Q: How does a nanobody grip a site where greasy leucines and a tryptophan lie beside acidic side chains, which are costly to bury without partners? The target is the sulfurtransferase complex subunit TusB from Oceanospirillales.

Its sequence is: MTTLHLILASSASGIAALPELTAPGDAILLASDGCYLFPEIPDSVPCYVLSQDAAVRGLSYPQDVRLIQDEEWLNLTLSFDNQVSWL

The starting nanobody, numbered sequentially along its chain, is: QVQLVESGGGLVQAGGSLRLSCAASGSIFGIFNMGWYRQAPGKQRELVAAIFDDGRITYADSVKGRFTISRDNAKNTVYLQMNSLKPGDTAVYYCNLWQREGGYLYNYWGQGTQVTVSS

A: We can compare each mutant with the current lead, the best design up to that point. All structures and binding changes here are computational predictions, not observations.

Q: What does R100→S in CDR3 do?

A: Predicted binding is greatly reduced. R100 forms salt bridges with target D53 and D70 and rests against target Q52. The mutant has no reliable pose, but a short, neutral serine presumably cannot serve those acids. The starting design remains the lead.

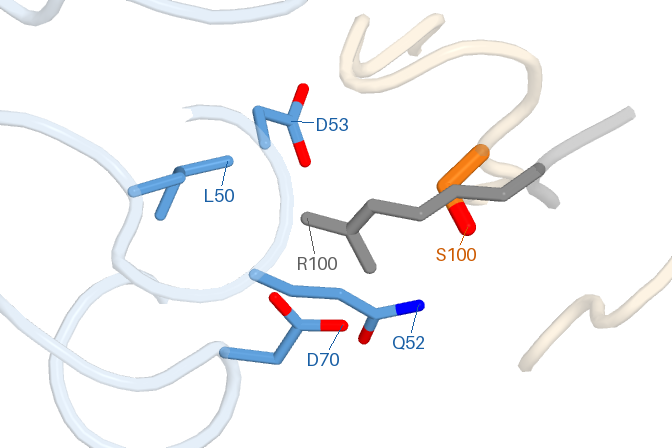
R100→S is overlaid on the earlier pose near target Q52, D53 and D70, with the old side chain gray, the new one orange and target residues blue. Dashes in these pictures mark polar contacts in a single prediction; some don't hold up in repeat predictions, and the text doesn't count them.

Q: And Y104→R, in the same loop?

A: Computed binding goes up sharply, making this the current lead. Y104 lies against target D33 and hydrogen-bonds to it, whereas R104 only grazes target S10, S32 and D33. Elsewhere, binder R45 gains a hydrogen bond to the target T77 backbone, and binder N107 meets target L6. Positive charge near D33 may help, though arginine's faint contacts hardly explain so large a gain.

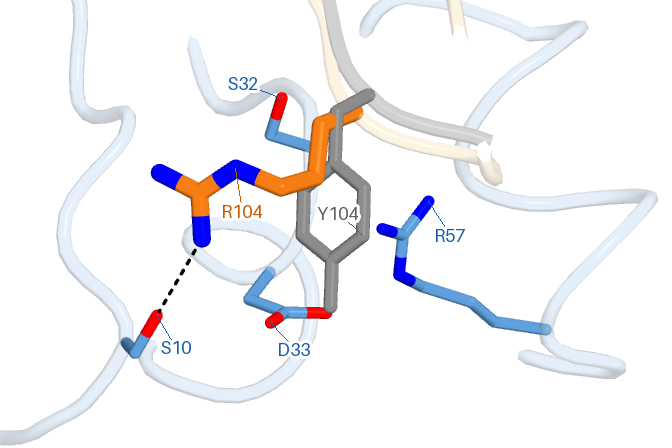
Y104→R is shown with target S10, S32, D33 and R57.

Q: What about R56→H/T58→K/G103→S/R104→G, across CDR2 and CDR3?

A: It is a far poorer predicted binder and cannot be placed with confidence. In the lead, R56 pairs with target E71, T58 brushes it, and the G103 backbone hydrogen-bonds to target R57. Removing arginines near acids or reshaping the loop could hurt, but no single change can be blamed.

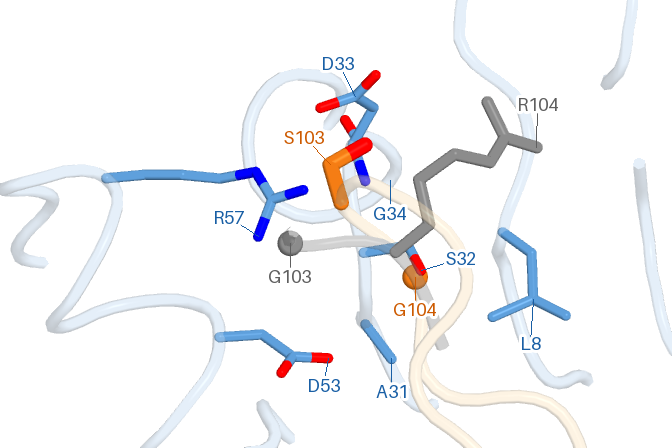
G103→S/R104→G is overlaid on the earlier pose near target S32, D33 and R57.

Q: How does R104→V fare alone?

A: Predicted binding is much weaker. The nanobody docks differently, and valine keeps none of arginine's light contacts. It probably lacks the reach and charge to engage the region around target D33.

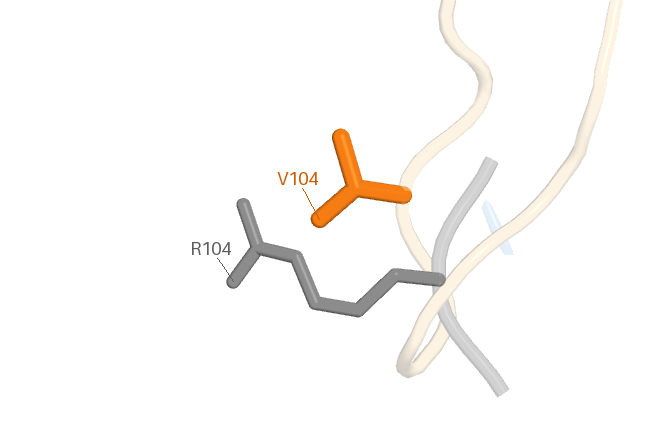
R104→V is shown with the old binder laid onto the new pose.

Q: What comes of F29→S/N33→L/R56→N/T58→K, in CDR1 and CDR2?

A: Predicted binding is improved, and all these changes carry forward. L33 reaches target L74, where N33 had no stable contact. N56 replaces the salt bridge to target E71 with a hydrogen bond and packing. K58 lies along target E71 and L74 and hydrogen-bonds to target N75. Position 29 stays out of steady contact.

The pose shifts, bringing binder F32 against target D70 and W73, while framework Y37 and R45 lose hydrogen bonds to the target backbone. Better cover for target L74 is a plausible reason for the gain, but the credit belongs to the set.

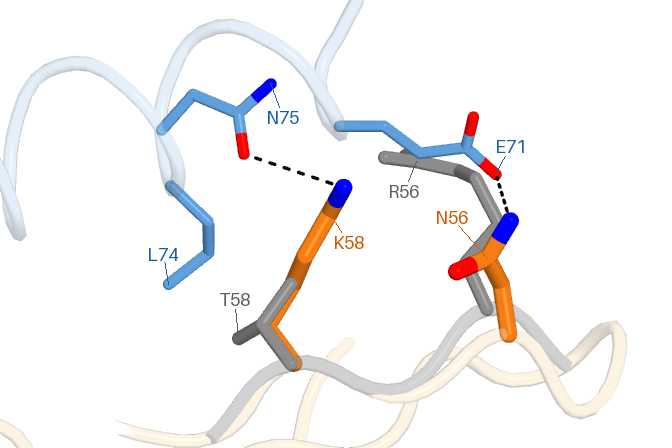
T58→K/R56→N is shown near target E71, L74 and N75, with the old binder laid onto the new pose.

Q: What happens with R100→K?

A: Computed binding drops steeply, leaving no dependable pose. R100 bridges target D53 and D70 while hydrogen-bonding to target Q52. Since lysine keeps the charge, arginine's broad, branched hydrogen-bonding tip seems to matter too.

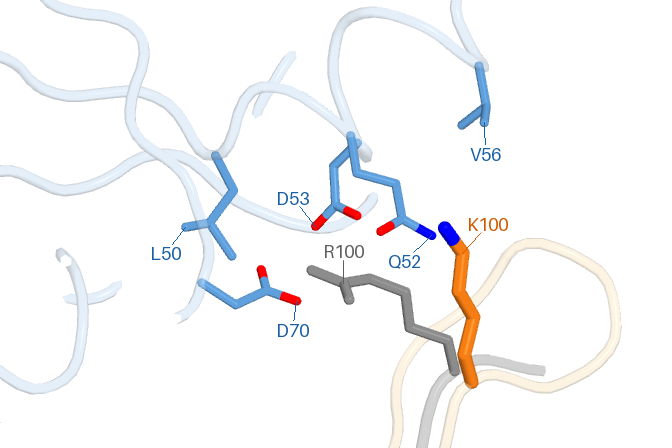
R100→K is overlaid on the earlier pose beside target Q52, D53 and D70.

Q: And F52→H in CDR2?

A: Predicted binding is greatly reduced. F52 covers target D70, E71 and L74. The mutant's placement is uncertain, but the more polar histidine may be a poor partner for that leucine.

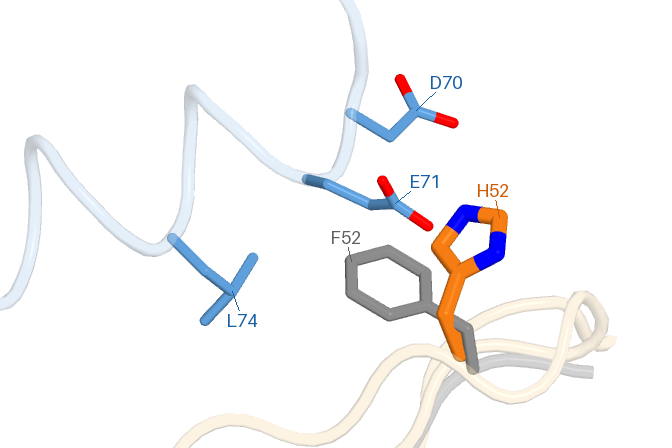
F52→H is overlaid on the earlier pose beside target D70, E71 and L74.

Q: What does L105→N do in CDR3?

A: It gives a much poorer predicted binder. L105 nestles against target L8, S32 and W73. Asparagine keeps the backbone hydrogen bond to target S32 and adds hydrogen bonds to target S32 and D53, but loses the packing. Those polar links apparently cannot repay the lost hydrophobic contact.

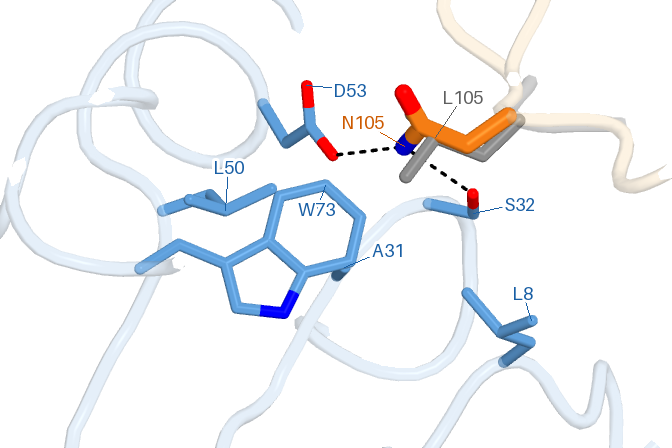
L105→N is shown with target L8, S32, D53 and W73.

Q: How about W98→D, also in CDR3?

A: Predicted binding is far weaker, with no trustworthy pose. W98 sits against target L6, L8 and W73. A small, charged aspartate would probably leave that nonpolar patch uncovered and be costly to bury.

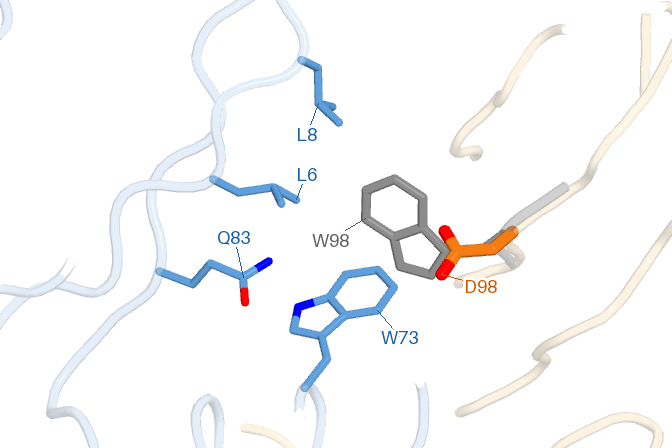
W98→D is overlaid on the earlier pose near target L6, L8 and W73.

Q: What about L33→I/F52→Y/Y59→N/R104→Q, spanning all three loops?

A: Computed binding goes down a long way. In a shifted pose, I33 touches target W73 as well as L74, while Y52 leaves target D70 and E71 for L78 and a hydrogen bond to T77. N59 loses a glancing contact with target L78. Q104 gives up the salt bridge that R104 makes with target D33 in the current lead. These effects cannot be separated here.

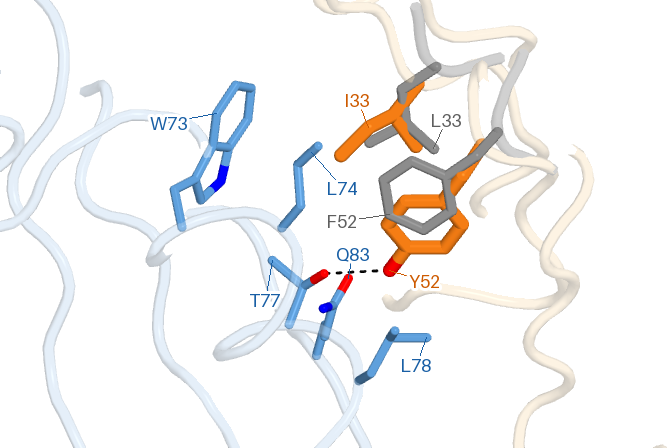
F52→Y/L33→I is shown near target W73, L74, T77 and L78, with the old binder laid onto the new pose.

Q: And L33→I by itself?

A: Predicted binding is greatly reduced. L33 leans on target L74, and the mutant finds no convincing pose. Isoleucine is similarly greasy but branches nearer the backbone, so shape is the likely problem.

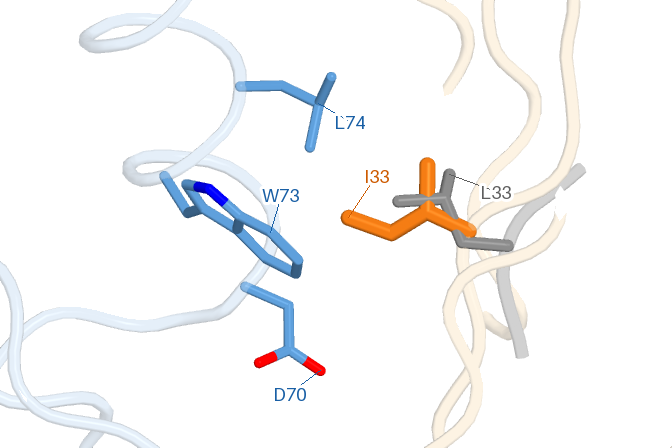
L33→I is overlaid on the earlier pose near target D70, W73 and L74.

Q: What does the reversion K58→T do?

A: Predicted binding is essentially unchanged, and the lead keeps K58. Threonine gives up contact with target E71 and the hydrogen bond to target N75, but touches target L74 and L78. Lysine therefore seems dispensable in this setting.

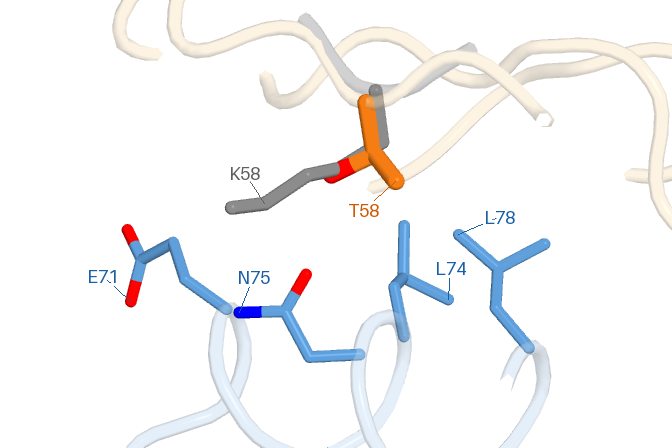
K58→T is shown with target E71, L74, N75 and L78.

Q: And nearby N56→Y?

A: Computed binding stays about level, so N56 remains. Tyrosine still rests on target E71 without asparagine's hydrogen bond, and binder A50 gains contact with target L74. That bond appears to be replaceable.

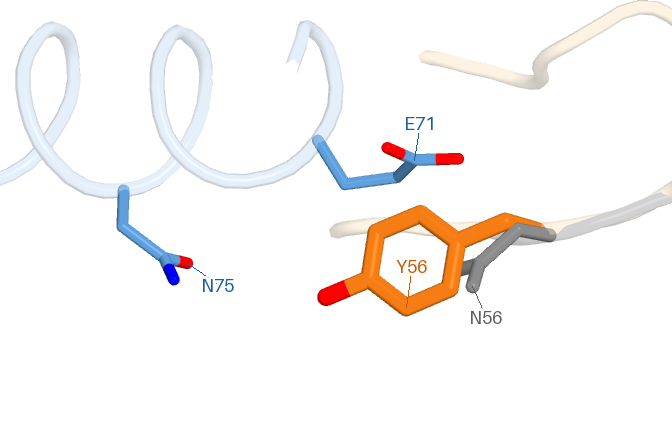
N56→Y is shown with target E71 and N75.

Q: How does F52→I fare?

A: It is a better predicted binder and becomes the current lead. I52 touches target D70, E71 and L74, just as phenylalanine did. Binder L33 now also reaches target W73, and binder A50 meets target L74, although R104 loses its packing against target D33. The smaller hydrophobic side chain may let its neighbors settle closer.

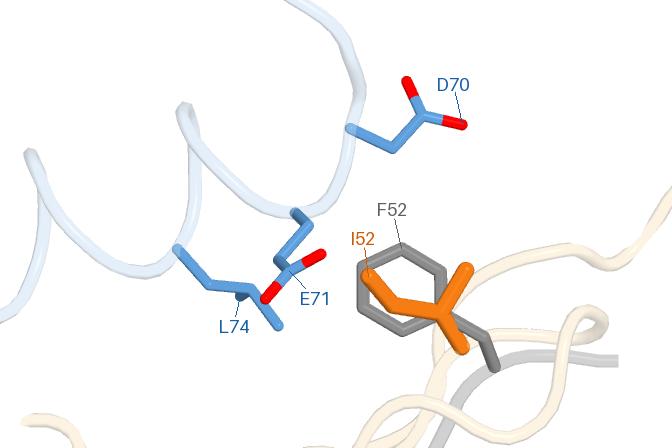
F52→I is shown with target D70, E71 and L74.

Q: What happens with R104→N?

A: Predicted binding is much weaker. The salt bridge to target D33 gives way to a hydrogen bond with target R57. Binder L33 also loses target W73, and binder D54 comes near the like-charged target E71. The lost charge pair may thus affect how the whole nanobody sits.

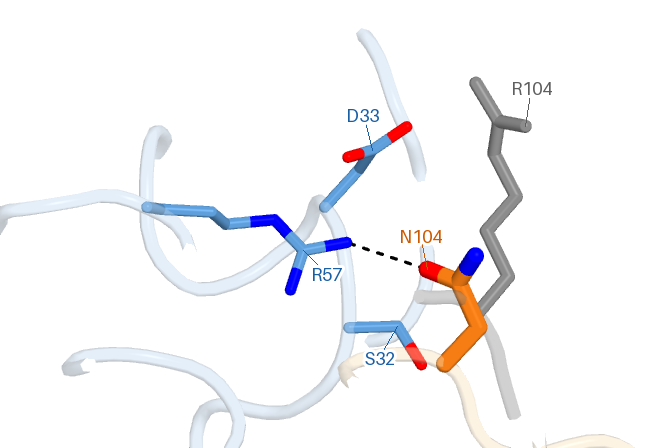
R104→N is shown with target S32, D33 and R57.

Q: What about A50→F/I52→V/R100→Q/L105→V, in CDR2 and CDR3?

A: Computed binding falls heavily, and no reliable pose emerges. In the lead, A50 and I52 cover target L74, R100 pairs with target D53 and D70, and L105 meets target L8 and W73. Crowding, lost charge and shorter hydrophobic side chains could each contribute.

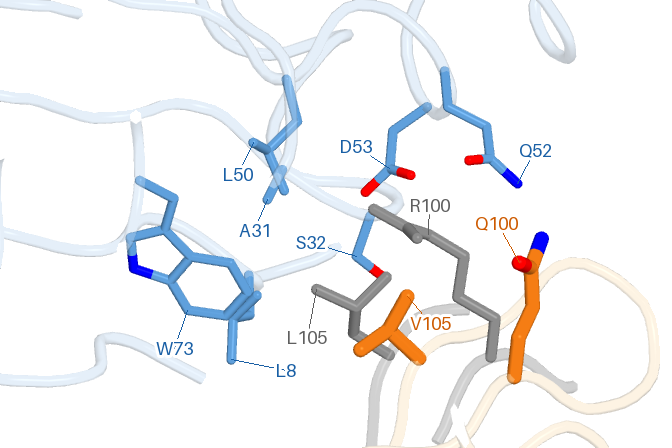
L105→V/R100→Q is overlaid on the earlier pose near target L8, Q52, D53 and W73.

Q: And R104→D?

A: This mutant is a far poorer predicted binder. Aspartate forms a salt bridge with target R57, but puts negative charge beside target D33, arginine's former partner. Binder L33, L47 and A50 also lose contacts with target W73, T77 and L74, respectively. The new pairing apparently cannot offset those costs.

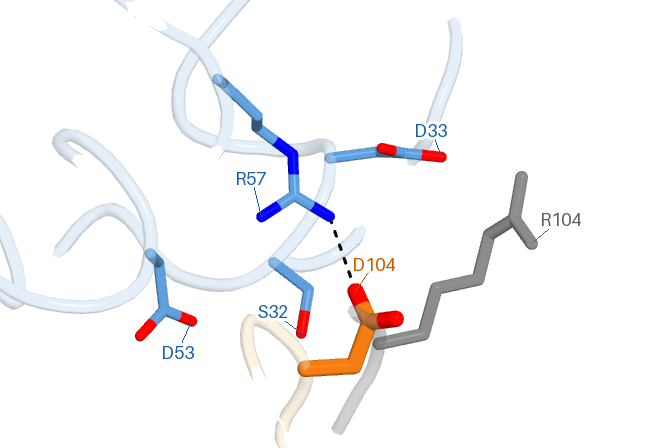
R104→D is shown with target S32, D33, D53 and R57.

Q: What does K58→R do?

A: Predicted binding is about the same, and the lead stands. Arginine keeps the contact with target L74 and the hydrogen bond to target N75. It touches target L78 but drops lysine's salt bridge to target E71, again suggesting a tolerant position.

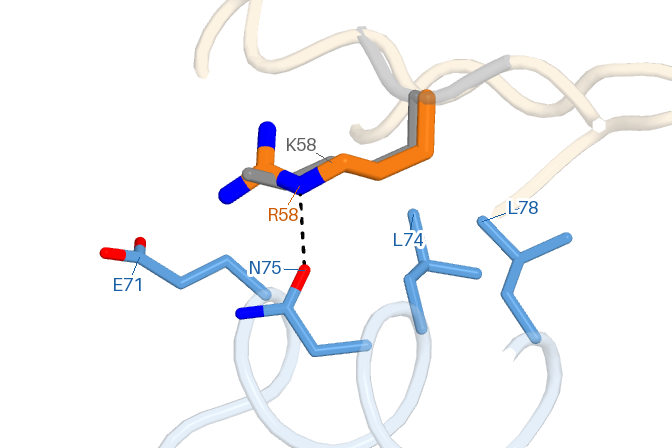
K58→R is shown with target E71, L74, N75 and L78.

Q: Which design is best overall?

A: The one carrying F29→S/N33→L/F52→I/R56→N/T58→K/Y104→R. Its predicted binding is far stronger than the starting design's, and its interface is modelled with confidence.

Its sequence is: QVQLVESGGGLVQAGGSLRLSCAASGSISGIFLMGWYRQAPGKQRELVAAIIDDGNIKYADSVKGRFTISRDNAKNTVYLQMNSLKPGDTAVYYCNLWQREGGRLYNYWGQGTQVTVSS

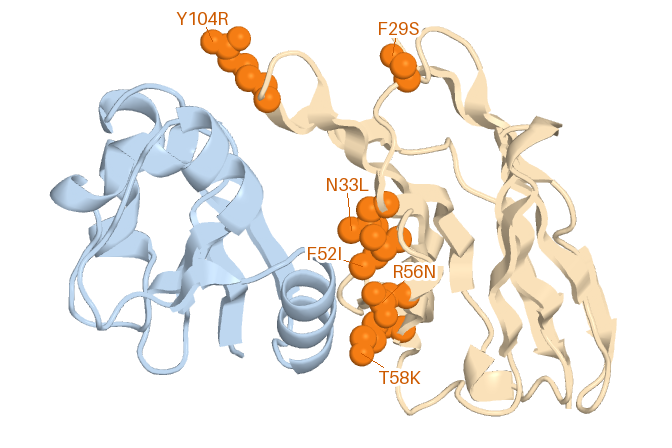
The final complex is shown with the target pale blue, the binder pale orange and side chains that differ from the start as orange spheres.

Q: So what does this target want from a binder?

A: The predictions favor well-fitted hydrophobic contacts flanked by arginines. In CDR3, W98 and L105 cover the patch around target L8 and W73, R100 pairs with target D53 and D70, and R104 pairs with target D33. Around target L74, they favor leucine at binder position 33 and isoleucine at 52, supported by A50. Binder positions 56 and 58 are more forgiving, accepting asparagine or tyrosine at 56 and lysine, threonine or arginine at 58.

They disfavor polar replacements at binder positions 52, 98 and 105, and neutral or acidic replacements for R104. Even the conservative changes R100→K and L33→I sharply reduce predicted binding, so shape appears to matter along with charge and greasiness.